A minibinder against molybdenum cofactor cytidylyltransferase

The surface that this binder covers on molybdenum cofactor cytidylyltransferase has two parts: a largely hydrophobic groove between two strands, and a rim rich in charged side chains. The 63-residue minibinder lays its first strand in the groove, while a loop, a helix and a second strand meet the rim. Every structure and outcome here is computed, and nothing rests on measurement.

Target sequence: MRMGSAKLLLPWGDGLLIDQVLGVWADSMVDEIVVVVRKEDRELSDACRRHPVRLVHPNVDPQDMKASVQWGLREIETVFNPIDRDRCFIAPADLPNLSCAIIDRLIRTESDASTIVVPRFGDRQGHPVLLPWPLTAAVFQLGAGEGVDQVVKRHPKRCVSFPAGQRVTDVDTPEQYERLRRNTGEAE

Starting binder sequence: MLFLYLEDIDLMSEEERERIEAKKAFYRLLRKIEKELNVRVAYYDYFKEDGKWKLIYWVKPKN

Backbone model:
Amino acid sequence: MRMGSAKLLLPWGDGLLIDQVLGVWADSMVDEIVVVVRKEDRELSDACRRHPVRLVHPNVDPQDMKASVQWGLREIETVFNPIDRDRCFIAPADLPNLSCAIIDRLIRTESDASTIVVPRFGDRQGHPVLLPWPLTAAVFQLGAGEGVDQVVKRHPKRCVSFPAGQRVTDVDTPEQYERLRRNTGEAE
Amino acid sequence: MLFLYLEDIDLMSEEERERIEAKKAFYRLLRKIEKELNVRVAYYDYFKEDGKWKLIYWVKPKN
């Protein structure tokens, strides 16, 4: 069993893991941050509100990451009314070693309305992925059992290379949490 | 789950550009306050009033 949303409230430096994650996104070139949080997760919601984010509380608990992404994309469409040139990152919240340098380099990479910008760390593609706004419609066309990774696989990609040592990894286990905490605390 | 939106700044209205700039500046100010005074920002909001962007916030001891 994954640690779930409770892992975002684990200690990280002087705050919580979610504070590290949202702080990096807030300091990057992105314009708006949308976080999908279950209504019942009040402590997480309060932590997120310390940052310049818009919270989305789904009416029905998302069954998987795809459903959470769809709730976020609907909110973005409704509130911000994006145009075709706009681009949207899709990323999990548990990437505490993501940096502004990675985010901003992806933003500065030119792409067209049919091409997804993805980072490559050594020989591995990773997170976050940057979709042109029109391609976000493909998320709503995914079949049962399909995830957002299928959208990335099925569309043209512009890969941006980073050293393998900068690979951004999620936190799924206590061992990953402790390893990343040691490394990230010194890298900042 | 975290989802992030990037709008092309060259196509934004002047008012929307000003809002985003204010949001980012206020956030950086609040982070500086937290660090220098060793406190946690418990709440903040920002808004435009009388042609000026304003910030309201309060803090609590760090825990």

Each step makes one replacement in the best design so far and is compared with it.

As a result of changing binder Leu4 to Val, predicted affinity holds. Both residues pair with the backbone of target Phe89 and rest against Trp25, Ile33 and Phe89, and valine also reaches Val30. Either aliphatic side chain seems to suit this pocket. Leucine stays.

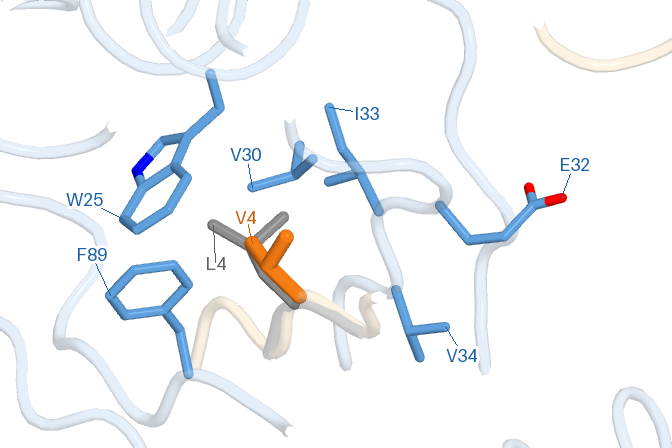
Leu4 (gray) to Val (orange), with target Trp25, Val30, Ile33 and Phe89 in blue. The close-ups each come from a single predicted structure, whose polar contacts are dashed; the text goes by what most predictions agree on, which may be fewer bonds.

Change binder Lys23 to Ser and what you get is a large decline in predicted binding. Lysine forms a salt bridge with target Glu32, hydrogen bonds to the Asp31 backbone and lies against Pro52. Serine is probably too short for these jobs and lacks the charge, though the variant cannot be placed reliably. Lysine is kept.

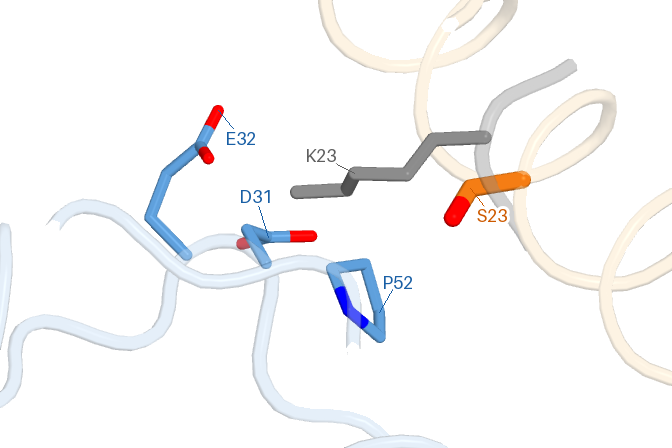
Lys23 to Ser, overlaid on the earlier design's pose, with target Asp31, Glu32 and Pro52.

Carrying Phe3 to Arg, the binder forms a weaker predicted interaction than the best design so far. Phenylalanine sits among target Val36, Ser68, Val69 and Ile90. Burying a charge in such mostly nonpolar surroundings is likely to be costly, but where the arginine ends up is uncertain. The replacement is dropped.

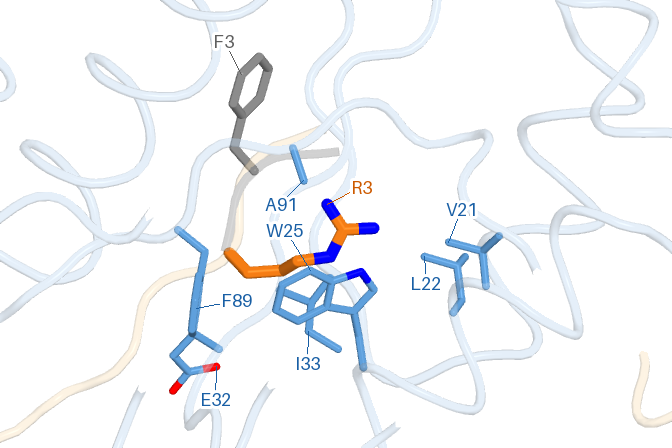
Phe3 to Arg, with target Leu22, Trp25, Ile33 and Phe89.

The Tyr44 to Asn variant's computed affinity for the target decreases. On the binder's second strand, tyrosine leans on target Arg50 and His51 and hydrogen bonds to the His51 backbone. The smaller asparagine presumably offers less reach and surface, although it yields no dependable model of the complex. Tyrosine remains.

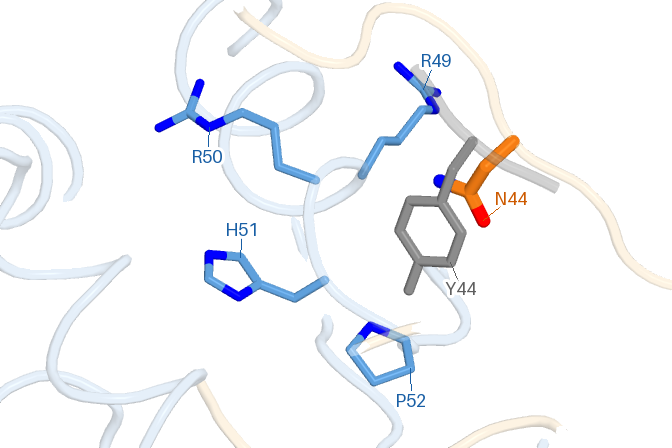
Tyr44 to Asn, with target Arg49, Arg50, His51 and Pro52.

Modeling suggests that, upon changing Leu6 to Arg, the binder gains affinity. Leucine, in the binder's loop, touches target Ile107 and pairs with the Arg87 backbone. Arginine instead lies against target Asp31 and Asp86, forming a salt bridge with Asp86 and hydrogen bonds with Asp31 and the Phe80 backbone. This becomes the best design so far.

The binder's first strand also slips by one residue in the model: Phe3 now pairs with target Phe89, and Leu4 with target Asp31 and Glu32. The gain may reflect this new register as well as the matched charges.

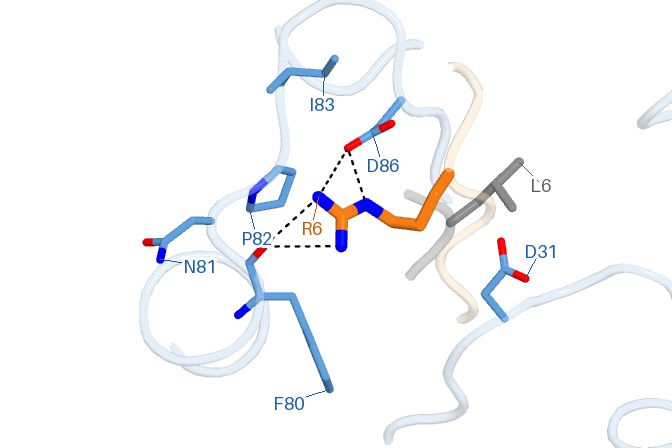
Leu6 to Arg, with the earlier binder overlaid on the new pose, beside target Asp31, Phe80 and Asp86.

As a result of changing binder Met1 to Ile, predicted affinity falls sharply. In the new register, methionine nestles among target Val21, Leu22, Val35 and Ala93 and pairs with the Ala91 backbone. A flexible, unbranched chain may fit where a branched one cannot, but there is no trustworthy pose to confirm this. Methionine stays.

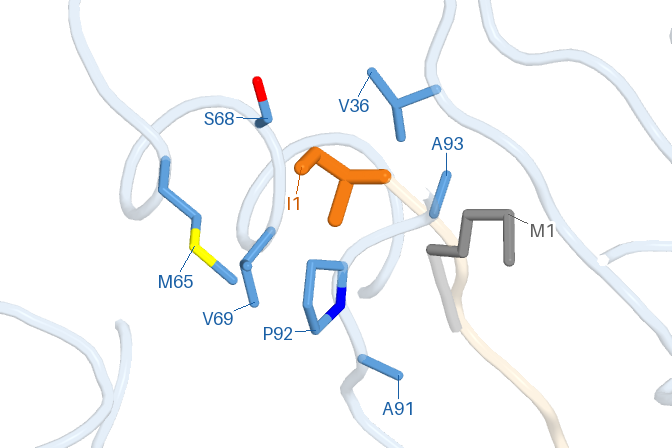
Met1 to Ile, with target Val36, Met65, Ala91 and Ala93.

Change binder Phe3 to Ala and you get an improvement in predicted binding. Alanine keeps the backbone pairing with target Phe89 and the contacts with Trp25, Val30 and Phe89, giving up only Ile33. Nearby, binder Met1 trades target Leu22 and Val35 for Trp25 and Ala91, and binder Leu2 adds contact with target Val34. A small side chain may let the strand settle more comfortably. Alanine is carried forward.

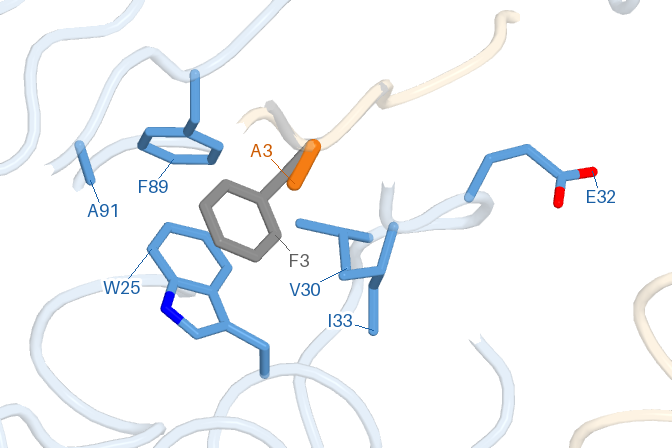
Phe3 to Ala, with target Trp25, Val30, Ile33 and Phe89.

Carrying Ile9 to Lys, the binder forms a stronger modeled interaction than the best design so far. Isoleucine has no consistent partner at this loop position, whereas lysine forms a salt bridge with target Asp31. Binder Lys24 loses its own bridge to that aspartate, so position 9 may simply be better placed to supply the charge. Lysine is adopted.

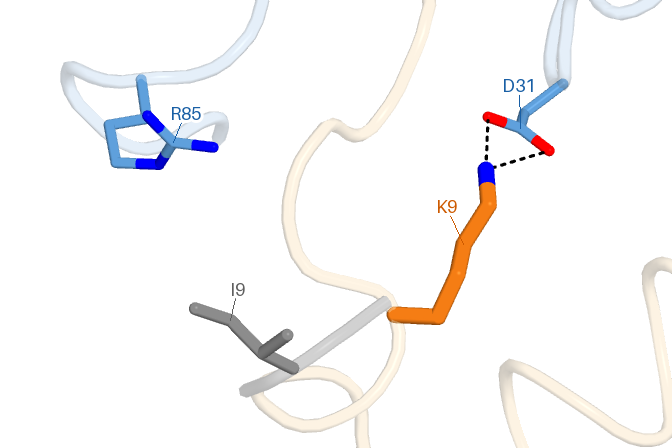
Ile9 to Lys, with target Asp31 and Arg85.

The Leu4 to Lys variant's predicted affinity is maintained. Binder Leu4 now rests on target Glu32, Ile76, Phe80 and Pro82. Lysine preserves the backbone pairing, loses Ile76 and Pro82, and gains a salt bridge with target Asp86. The charge pair seems to offset the lost hydrophobic contact, and leucine stays.

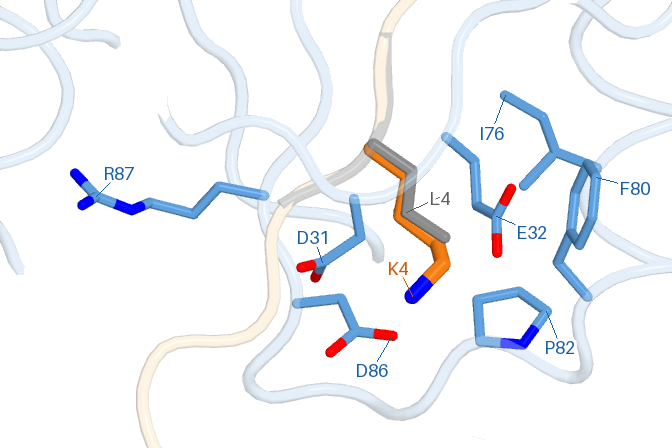
Leu4 to Lys, with target Glu32, Ile76, Phe80, Pro82 and Asp86.

Modeling suggests that, upon changing Lys9 to Tyr, the binder loses affinity. Tyrosine touches target Asp31 and hydrogen bonds to it, and binder Lys24 recovers its salt bridge there. Neither appears to make up for the positive charge at position 9, so lysine is kept.

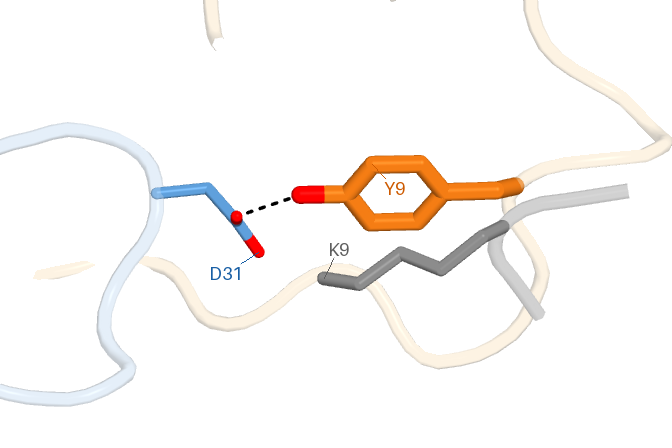
Lys9 to Tyr, with target Asp31.

As a result of changing binder Leu4 to Glu, computed affinity decreases. The backbone pairing survives, but leucine's side-chain contacts are gone and a negative charge sits near target Asp86. Where lysine offers attraction in return for lost packing, glutamate probably adds repulsion. This step is not carried forward.

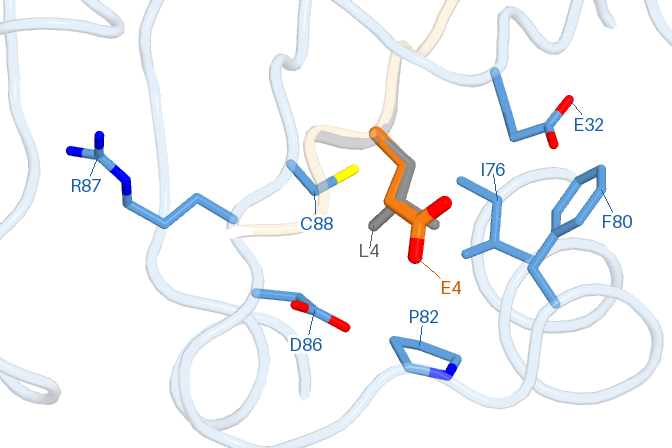
Leu4 to Glu, with target Glu32, Ile76, Phe80 and Asp86.

Change binder Tyr27 to Glu and what you get is a steep decline in predicted binding. From the binder's helix, tyrosine spreads over target Ala26, His51 and Pro52 and hydrogen bonds to His51. Glutamate retains only Pro52, and binder Ile20 also loses contact with target Asp31. The broad ring probably helps seat the helix, and it stays.

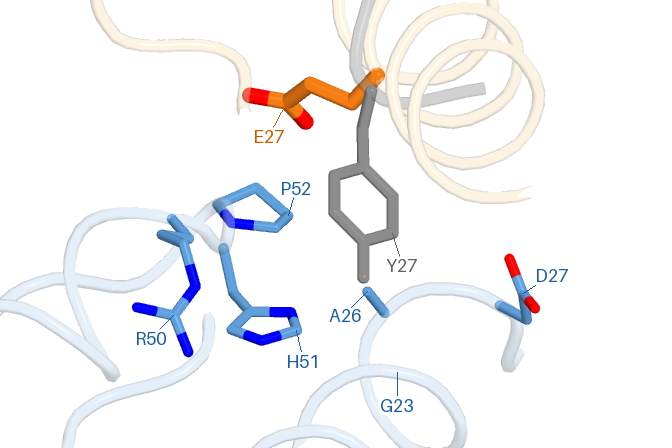
Tyr27 to Glu, with target Ala26, His51 and Pro52.

Carrying Leu11 to Lys, the binder forms a predicted interaction that matches that of the best design so far. Either side chain merely grazes target Ile83 from the binder's loop, which may be why the chemistry matters so little. Leucine remains.

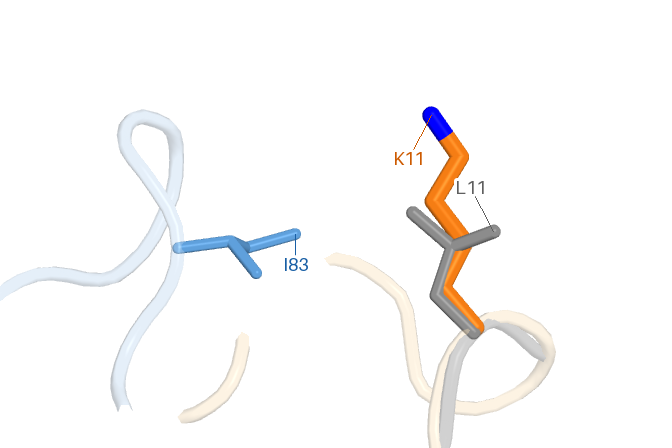
Leu11 to Lys, with target Ile83.

The Tyr44 to Trp variant's modeled affinity increases. By this step, binder Tyr44 contacts only target Arg50. Tryptophan keeps that contact, extends to Pro52 and hydrogen bonds to the backbones of Arg49 and Arg50. Together with the asparagine result, this suggests that the patch suits a large ring able to donate a hydrogen bond. Tryptophan is adopted.

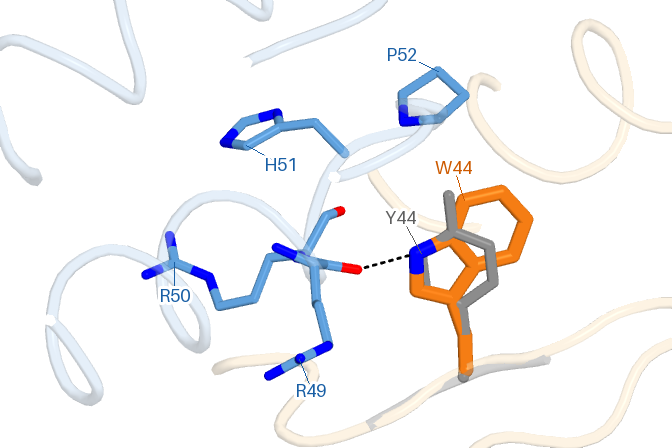
Tyr44 to Trp, with target Arg49, Arg50, His51 and Pro52.

Modeling suggests that, upon changing Arg6 to Tyr, the binder retains its affinity. Tyrosine still lies against target Asp31 and Asp86 and adds Glu32, but it lacks the Asp86 salt bridge and the hydrogen bond to Phe80. Charge therefore seems dispensable here, and what both residues offer over leucine may be a long side chain with a polar tip. Arginine stays.

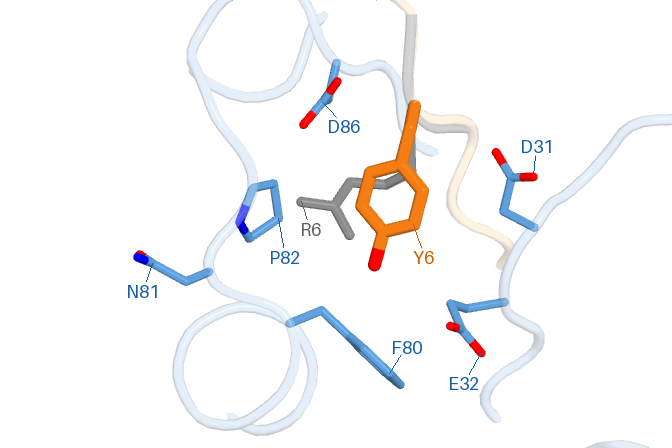
Arg6 to Tyr, with target Asp31, Glu32, Phe80 and Asp86.

The best design overall combines Phe3 to Ala, Leu6 to Arg, Ile9 to Lys and Tyr44 to Trp. Its predicted binding is far better than that of the start, and its interface is modeled with confidence.

Its sequence: MLALYREDKDLMSEEERERIEAKKAFYRLLRKIEKELNVRVAYWDYFKEDGKWKLIYWVKPKN

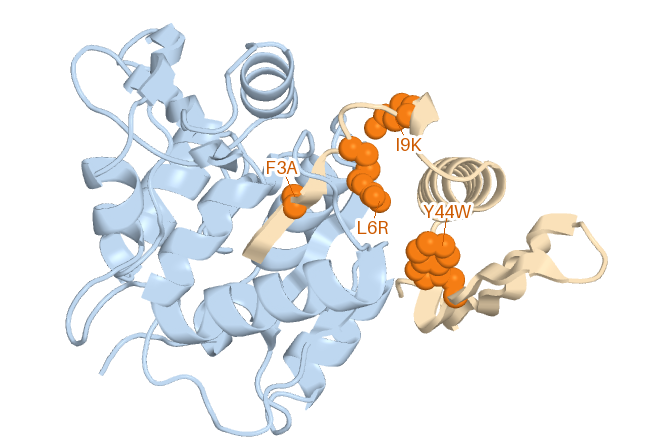
The whole complex, with the target pale blue, the binder pale orange and the side chains that differ from the start as orange spheres.

The predictions favor a binder strand that pairs its backbone with both sides of the target's groove. Along it, they prefer methionine to isoleucine at position 1 and a small alanine at position 3. Position 4 accepts leucine or lysine, and valine in the starting register. In the binder's loop, they favor arginine or tyrosine at position 6 and a positive charge at position 9, facing target Asp31, while position 11 appears to matter little.

Elsewhere on the rim, the predictions favor binder Lys23 against target Glu32, and hydrogen-bonding aromatics, binder Tyr27 and Trp44, around target Arg50, His51 and Pro52. They argue against arginine at position 3, glutamate at positions 4 and 27, and short polar side chains at positions 23 and 44.